Scientist: The site on Sm D2, a small nuclear ribonucleoprotein from leotiomyceta fungi, poses a mixed chemical problem. An antibody Fv has to cover nonpolar side chains on the strands, accommodate nearby lysines and fit against a helix.

The target sequence is: MVDAKIQELMSKPRSELTEYEVAQVEEHELTTGPLSILQTAVRSRTQVLISCRNNRKILARVKAFDRHCNMVLENAKEMWTETPRLSNGSMGRKVNKDRFISKLFLRGDSVILVLLS

The starting Fv is: VH: DVQLQESGPSLVKPSQTLSLTCSVTGDSISNNDWSWIRKFPGNRLEYMGFVLSTGTTYYNPSLKSRISITRDTSKNQYYLDLNSVTTEDTATYYCANLLLDYWGQGTLVTVSA VL: DIVLTQSPATLSVTPGNSVSLSCRASQSIVNALHWYQQKSHESPRLLIKYASTLVSGIPSRFSGSGSGTDFTLSINSVETEDFGMYFCQQIFKIPLTFGGGTKLEIK

This is the structural model for those sequences.
């Protein structure tokens, strides 16, 4: 059964919550949302696919994370697209880019989705 | 408002390639991740695969030798190609975003001789 | 692949009564399970995210519970508009998979 107090808090604007109440909602989000997958990924050492708000995609192993979804990633393949500006000032066709990063710190506020791969 | 619409043949013969188009309006396809799902007779759903905004694809292993998902960002369309179809591929095909909160209306494709 | 087993296959209910639909995963998926409704001749509609989070715009008579391998979708006081197919889906590991569905029909 989902905690009725938490459900009530989640129905309110964050501006109406005390600091303590915000902490309670954030703890619940860590255990029930996409952040719960991070706990499993660290324990299993499984590679994950991470989708970020800036259209970055990351394929990596999660070394560590915190309750704000900040992460230390290992052997990350970062993937994104760029739209080059043409000489006439107009936008060209999008091109796909990637790079490999042995260790990467990822801010949790940029994370949309985590999938085990 | 994002809208998706499937188009393509309603009848395909065995051994041919099934080719479907998803037309997206209300957003650029390069801003999202897109998927194909199908529903068989008997109401079984299968997540066929998806393409990330970066062009990287992930396919259901049951289909990986036969499936291709591609995009044309200039037309704001993405495509499903399924090779070597059999009657077992008869299904209603849906396009959707990866998170499955936007779905097309579905298109029935029948595979028969 | 992660197999999701839904039961019962068909559930007959009189409007006004409450029901529970089961989804069981072949391995733990923590809480990474979504629930969808599909009425005849319509596309699926997302109802519940991550086992228990009700999607905006979905009536509060729908609720979800469970974690690990056993999940339940509950409908309190079923309305005539609720009849149709219900599917669970795991969003834990690629490839993404669906359950076999439960048909909710009028008794």
């Amino acid at each position: 059964m989902v905690d009725a107090k938490i459900q009530e808090l989640m129905s309110k604007p964050r501006s109406e919550l005390t600091e303590y109440e915000v902490a309670q909602v954030e703890e619940h989000e860590l255990t029930t949302g996409p952040l719960s997958i991070l706990q499993t990924a660290v324990r299993s050492r499984t590679q994950v696919l991470i989708s970020c708000r800036n259209n970055r995609k990351i394929l990596a192993r999660v070394k560590a994370f915190d309750r704000h979804c900040n992460m230390v990633l290992e052997n990350a393949k970062e993937m994104w697209t760029e739209t080059p500006r043409l000489s006439n000032g107009s936008m060209g066709r999008k091109v796909n880019k990637d790079r490999f990063i042995s260790k990467l710190f990822l801010r949790g506020d940029s994370v949309i989705l985590v999938l085990l791969s | 408002d994002v809208q998706l619409q499937e188009s393509g043949p309603s009848l395909v013969k065995p051994s041919q390639t099934l080719s479907l188009t998803c037309s997206v309006t209300g957003d650029s396809i390069s801003n999202n991740d897109w998927s194909w799902i199908r529903k068989f007779p008997g109401n079984r759903l299968e997540y066929m695969g998806f393409v990330l905004s970066t062009g990287t694809t992930y396919y259901n292993p049951s289909l990986k030798s036969r499936i291709s998902i591609t995009r044309d960002t200039s037309k704001n369309q993405y495509y499903l190609d399924l090779n070597s179809v059999t009657t077992e591929d008869t299904a209603t095909y849906y396009c959707a975003n990866l998170l499955l909160d936007y779905w097309g209306q579905g298109t029935l494709v029948t595979v028969s001789a | 692949d992660i197999v999701l087993t839904q039961s019962p296959a068909t559930l007959s209910v009189t409007p006004g009564n409450s029901v529970s639909l089961s989804c069981r995963a072949s391995q733990s998926i923590v809480n990474a399970l979504h629930w969808y409704q599909q009425k005849s001749h319509e596309s699926p509609r997302l109802l519940i995210k991550y086992a228990s989070t009700l999607v905006s715009g979905i009536p509060s008579r729908f609720s979800g519970s469970g974690s690990g391998t056993d999940f339940t979708l509950s409908i309190n006081s079923v309305e005539t508009e609720d009849f149709g197919m219900y599917f669970c889906q795991q969003i834990f590991k690629i490839p993404l998979t669906f359950g076999g569905g439960t048909k909710l029909e009028i008794k």

Numbering is sequential along each chain, with no antibody scheme applied. Where does the Fv sit?

Colleague: All structures and binding effects here come from computation, not measurement. The heavy-chain loops meet target L49, K57, M79, W80, K94 and L113. The light-chain loops reach the target helix around S36 and the strand running from L113 to L116. Each design is made from, and compared with, the best so far, which is the working design.

Scientist: Heavy-chain T56, in CDR-H2, only grazes target M79. What is the verdict on T56F: tighter, looser or the same binding?

Colleague: Looser, by prediction. No reliable pose emerges, so I can only infer that the aromatic ring is too bulky for this edge of the interface. The threonine stays.

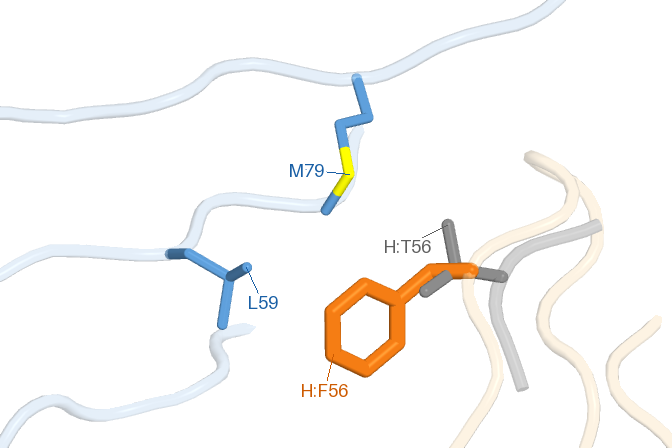
Heavy-chain T56F near target L59 and M79, with the old side chain gray, the new one orange and target residues blue. Here and below, any dashes link polar atoms that lie close in one sampled model; a bond that most other predictions lack is treated as absent in the text.

Scientist: Take heavy-chain G55W with light-chain F92S and I94M. The CDR-H2 glycine brushes target N96. In CDR-L3, F92 rests on target T40 and L116, I94 on target L115 and S117, and both form backbone hydrogen bonds with L116. Better, worse or a tie?

Colleague: Predicted worse, so the starting design stands. The pose is uncertain. Losing the phenyl ring may cost nonpolar packing, but the substitutions cannot be judged separately.

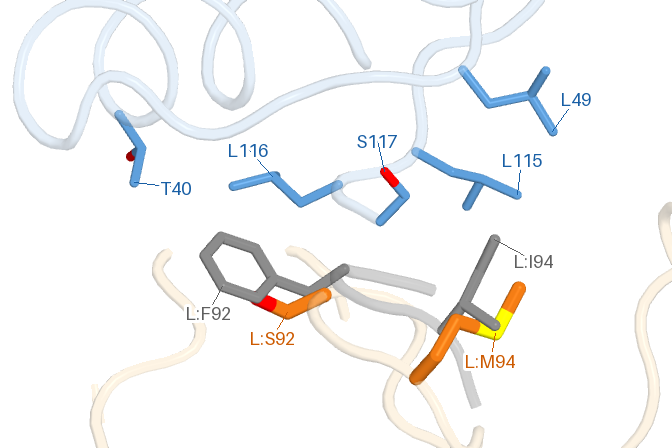
Light-chain I94M and F92S, laid onto the earlier pose, with target T40, L49, L115, L116 and S117.

Scientist: Heavy-chain T54, in CDR-H2, lies against target M79 and W80, and its backbone hydrogen-bonds to target N96. A quick check on T54V: gain, loss or wash?

Colleague: A computed gain, and this becomes the working design. Valine keeps those contacts and adds packing against target K57, while light-chain I91 picks up target L115. Replacing a hydroxyl with a methyl preserves the shape and probably suits the methionine, the tryptophan and the lysine's hydrocarbon stem.

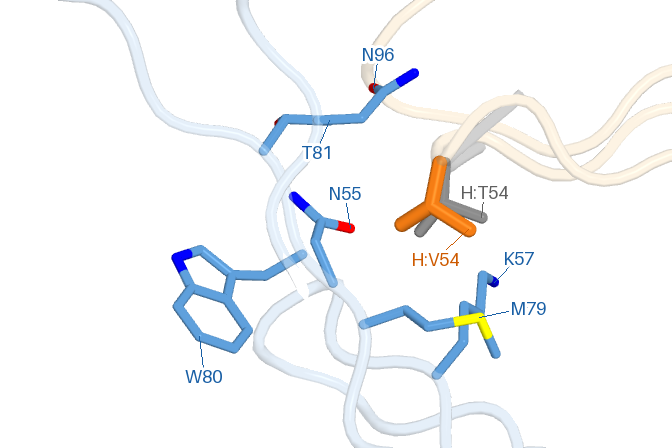
Heavy-chain T54V among target N55, K57, M79, W80, T81 and N96.

Scientist: Consider light-chain N31S, Y50L and K93E, one in each CDR. N31 skims target T32, G33 and S36, Y50 just reaches target L113, and K93 leans on target L116. Tighter, looser or unchanged?

Colleague: Much looser in the prediction, and none is kept. There is no dependable pose to explain it. The charge reversal could be responsible, as could the smaller side chains.

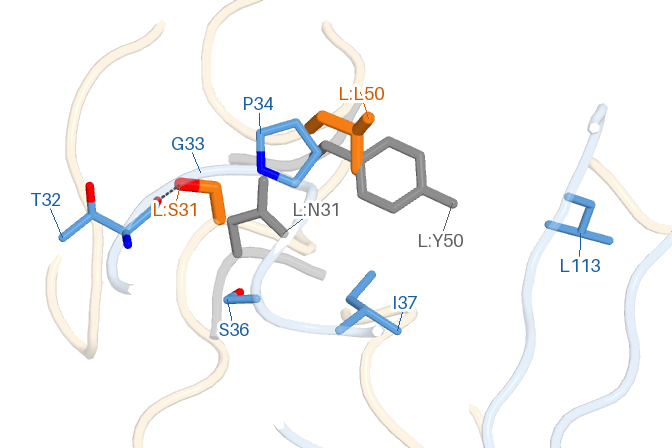
Light-chain N31S and Y50L with target T32, G33, P34, S36, I37 and L113.

Scientist: Heavy-chain D33, in CDR-H1, forms a salt bridge with target K57. Would you tag D33N better, worse or a tie?

Colleague: Far worse, as modelled, with no convincing pose. Asparagine is nearly the same size but neutral, which suggests that the negative charge facing K57 is what matters. The aspartate stays.

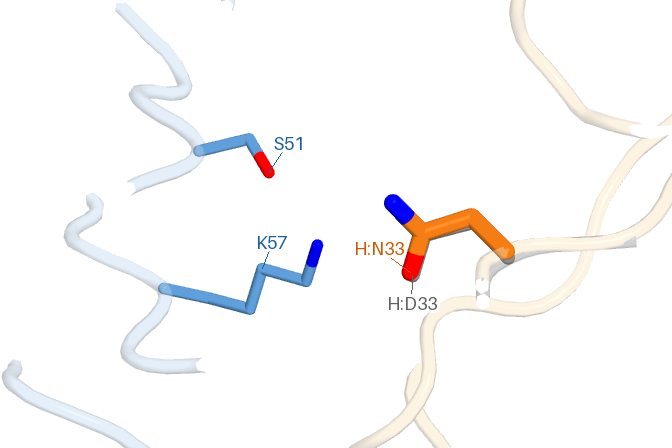
Heavy-chain D33N, laid onto the earlier pose, beside target S51 and K57.

Scientist: Light-chain I91, in CDR-L3, now sits against target L115. Is I91M a gain, a loss or a wash?

Colleague: A predicted gain, carried forward. Methionine reaches both target L113 and L115, and heavy-chain L98 also comes against L113. A longer, flexible side chain probably fits these leucines more easily than branched isoleucine.

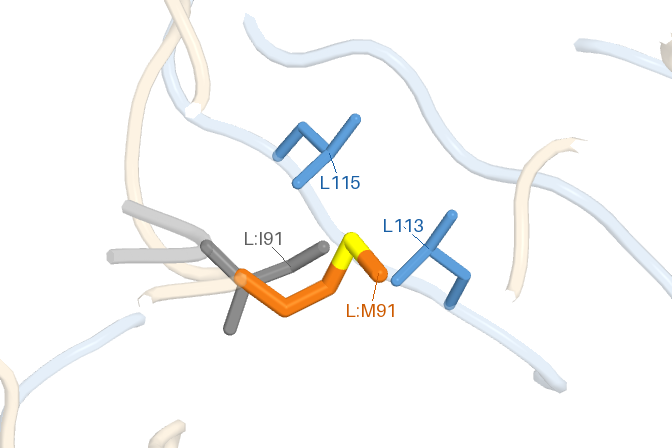
Light-chain I91M with target L113 and L115.

Scientist: Light-chain V30, in CDR-L1, presses against S36 in the target helix. Your verdict on V30G?

Colleague: Tighter predicted binding, so it joins the working design. The glycine backbone hydrogen-bonds to target S36. Light-chain S28 gains a hydrogen bond to the target T31 backbone, light-chain N31 meets target P34, and heavy-chain V54 reaches target T81, though light-chain F92 loses target T40. Removing the side chain seems to let the loop settle closer.

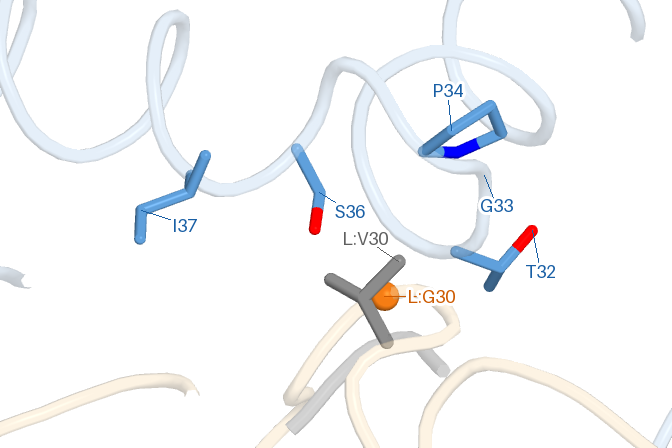
Light-chain V30G beside target T32, G33, P34, S36 and I37.

Scientist: Now light-chain M91A, F92L and P95Q, all in CDR-L3. M91 contacts target L115, while F92 covers target S36, I37 and L116 and pairs with the L116 backbone. P95 has no lasting contact. Better, worse or tied?

Colleague: Worse by computation, so the design is dropped. Alanine only brushes target I37, V114 and L115. Leucine contacts target I37, T40 and L116 and keeps the backbone bond, and glutamine finds no steady partner. The pose shifts: light-chain N31 gains hydrogen bonds, but light-chain S28 and G30 lose theirs, and heavy-chain Y58 leaves target L49. Reduced packing or a loop freed from its proline could be the cause.

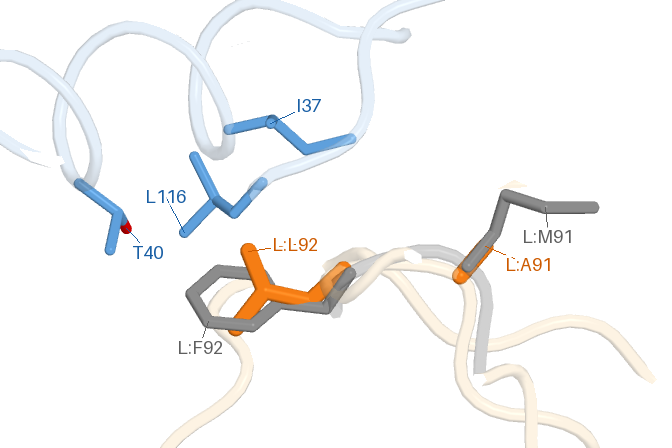
Light-chain F92L and M91A with target I37, T40 and L116, the old binder laid onto the new pose.

Scientist: Suppose heavy-chain D33N comes with light-chain S28D and N31T. D33 pairs with target K57. In CDR-L1, S28 hydrogen-bonds to the target T31 backbone and N31 rests on target P34. Gain, loss or wash?

Colleague: A large predicted loss, with no trustworthy pose, and nothing is kept. D33N was very damaging alone and may be explanation enough, so this says little about the light-chain pair.

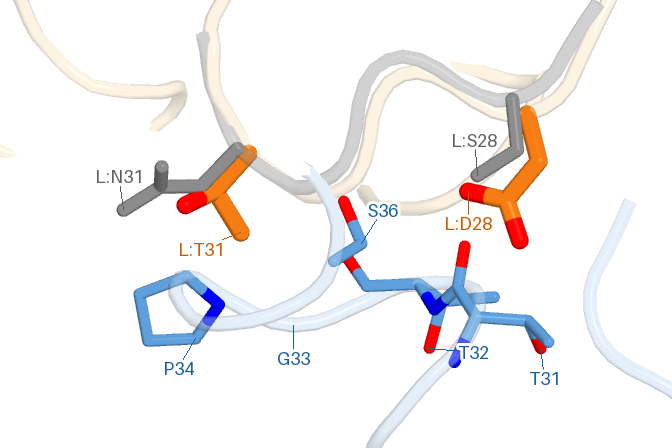
Light-chain N31T and S28D, laid onto the earlier pose, with target T31, T32, G33, P34 and S36.

Scientist: Take heavy-chain N31D and Y58N with light-chain A32K. N31, in CDR-H1, grazes target K94, and Y58, in CDR-H2, lies on target L49. A32, in CDR-L1, has no steady contact at this stage. Tighter, looser or the same?

Colleague: Tighter, as modelled, and all three enter the working design. The aspartate forms a salt bridge with target K94. The new lysine hydrogen-bonds to the target P34 backbone and lies along target I37. Light-chain F92 regains target T40, while heavy-chain N58 has no stable contact and light-chain I94 loses target S117. The new interactions plausibly outweigh the lost packing, but no single substitution can take the credit.

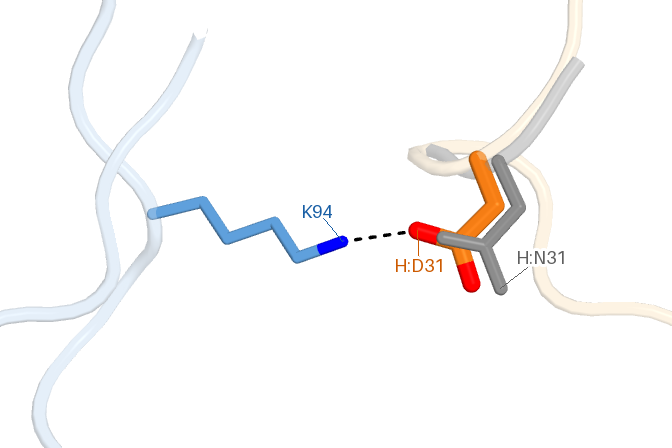
Heavy-chain N31D with target K94.

Scientist: Light-chain G30 hydrogen-bonds to target S36 through its backbone. Which tag fits G30S: better, worse or tie?

Colleague: Worse, by prediction, so glycine stays. Serine hydrogen-bonds to target S36 and the G33 backbone, but light-chain S28, G68 and T69 lose their bonds to the backbone of target T31, T32 and M1, respectively. Since glycine also outdoes valine, even a small side chain may disturb how the neighbours sit.

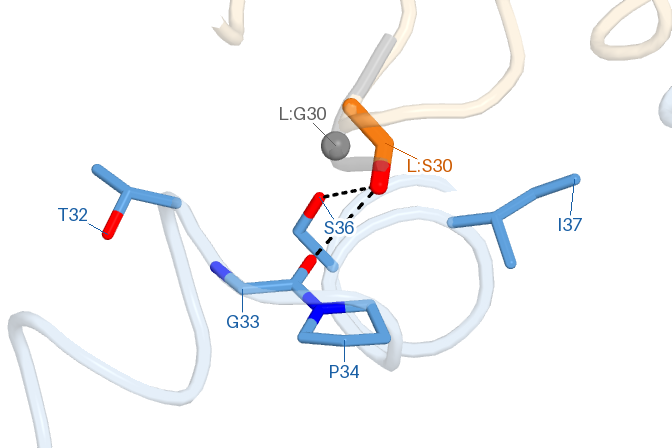
Light-chain G30S beside target T32, G33, P34, S36 and I37.

Scientist: Heavy-chain N32, in CDR-H1, makes no persistent target contact. A quick check on N32G?

Colleague: A computed wash, and it is not adopted. Glycine has no steady contact either, so the interface probably depends little on this side chain.

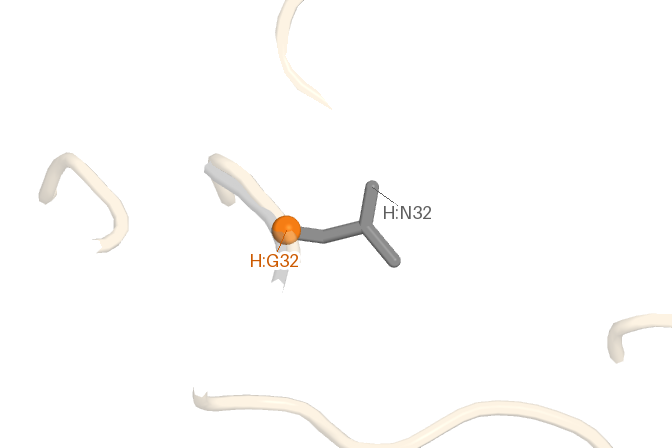
Heavy-chain N32G, with no target residue near enough to draw.

Scientist: Heavy-chain L99, in CDR-H3, nestles against target L113. Is L99I tighter, looser or the same?

Colleague: About the same predicted binding, so leucine remains. Isoleucine only skims L113, and light-chain T69 loses its hydrogen bond to the target M1 backbone. Apparently neither change costs much.

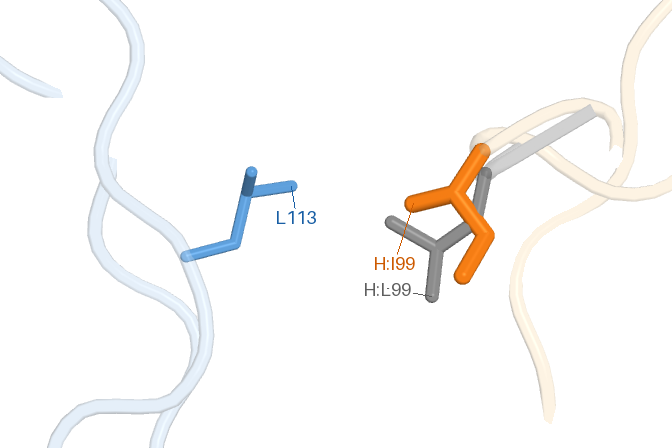
Heavy-chain L99I with target L113.

Scientist: Heavy-chain D101, also in CDR-H3, has no regular partner on the target. How would you tag D101E?

Colleague: A predicted tie, leaving the working design unchanged. Glutamate keeps the charge and likewise finds no partner. Light-chain T69 and D70 lose their hydrogen bonds to target M1, suggesting that these framework contacts contribute little.

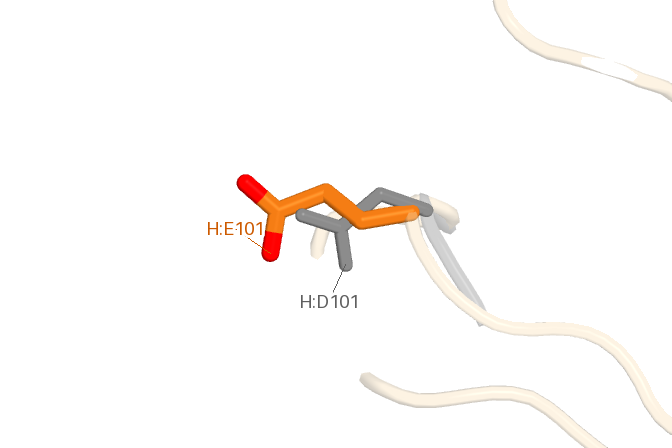
Heavy-chain D101E, with no target residue close enough to show.

Scientist: Heavy-chain T56 still grazes target M79. Is T56V a gain, a loss or a wash?

Colleague: A wash, as computed, so threonine stays. Valine touches M79 just as lightly, and light-chain D70 loses its bond to target M1. Set beside T56F, this suggests that size matters more here than the hydroxyl.

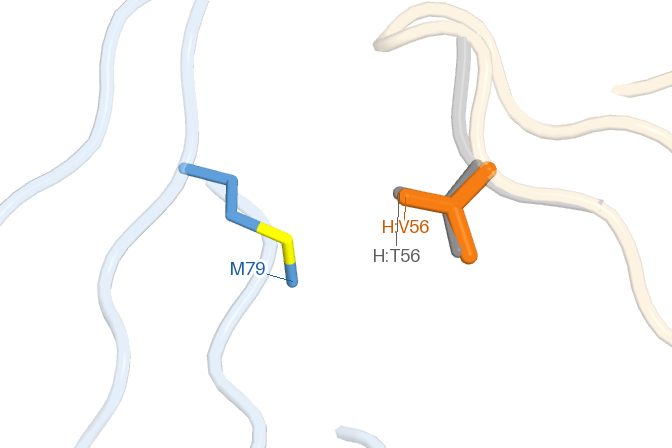
Heavy-chain T56V with target M79.

Scientist: Light-chain F92 covers target I37, T40 and L116 and pairs with the L116 backbone. What is the verdict on F92R?

Colleague: Binding is expected to be far looser, so phenylalanine stays. No reliable pose emerges, but putting a charged group on this largely nonpolar patch is probably costly.

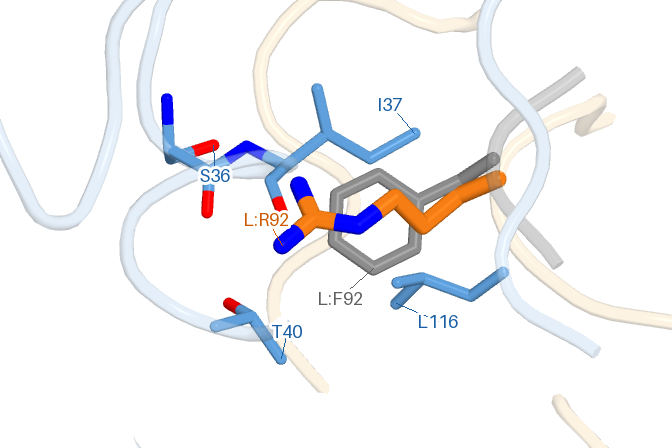
Light-chain F92R, laid onto the earlier pose, with target S36, I37, T40 and L116.

Scientist: Consider heavy-chain V54N with light-chain M91I and I94L. V54 contacts target K57, M79, W80 and T81, and its backbone bonds to target N96. M91 and I94 both meet target L115, and I94 pairs with the target L116 backbone. Better, worse or tied?

Colleague: Far worse in the prediction, with no settled pose, and none is kept. Asparagine brings polarity where valine outdid threonine, and M91I reverses an earlier gain. Both may contribute, while the effect of I94L is unknown.

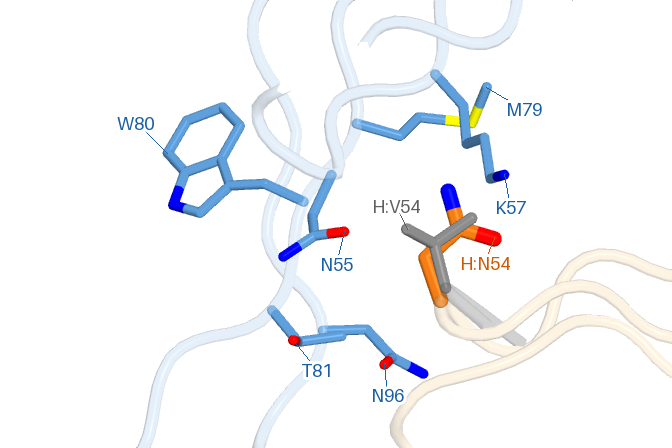
Heavy-chain V54N, laid onto the earlier pose, among target N55, K57, M79, W80, T81 and N96.

Scientist: Which design is best overall?

Colleague: The one carrying heavy-chain N31D, T54V and Y58N with light-chain V30G, A32K and I91M. It is predicted to be far better than the start, and its interface is modelled with confidence.

Its sequence is: VH: DVQLQESGPSLVKPSQTLSLTCSVTGDSISDNDWSWIRKFPGNRLEYMGFVLSVGTTNYNPSLKSRISITRDTSKNQYYLDLNSVTTEDTATYYCANLLLDYWGQGTLVTVSA VL: DIVLTQSPATLSVTPGNSVSLSCRASQSIGNKLHWYQQKSHESPRLLIKYASTLVSGIPSRFSGSGSGTDFTLSINSVETEDFGMYFCQQMFKIPLTFGGGTKLEIK

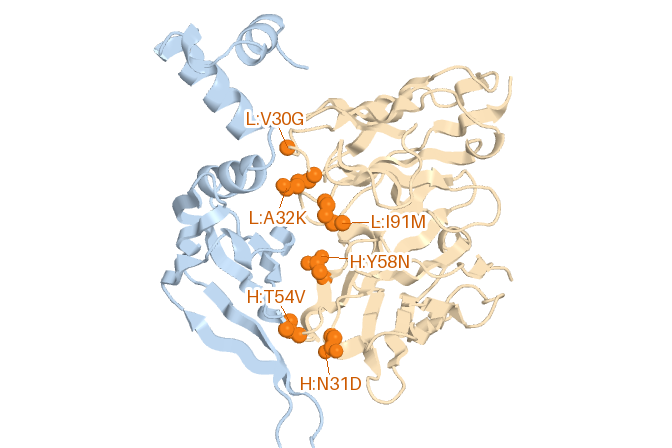
The whole final complex, with the target pale blue, the binder pale orange and side chains that differ from the start as orange spheres.

Scientist: So what does this target want from a binder?

Colleague: The predictions favor acidic residues facing its lysines. The clearest case is heavy-chain D33 opposite target K57, while heavy-chain D31 opposite target K94 is supported only in combination, as is light-chain K32 near the helix.

They also favor nonpolar side chains over the strands and helix: heavy-chain V54 against target M79 and W80, light-chain M91 against target L115, and light-chain F92 across target I37, T40 and L116. Glycine does best of the residues tried at light-chain position 30. Heavy-chain F50 and L52 cover target L49, and light-chain F92 and I94 pair with the target L116 backbone, though those contacts are not tested in isolation.

The predictions argue against neutralizing heavy-chain D33, or placing a polar group at heavy-chain position 54, a bulky ring at heavy-chain position 56 or arginine at light-chain position 92. They also caution against adding a local hydrogen bond at the expense of the surrounding loop's fit.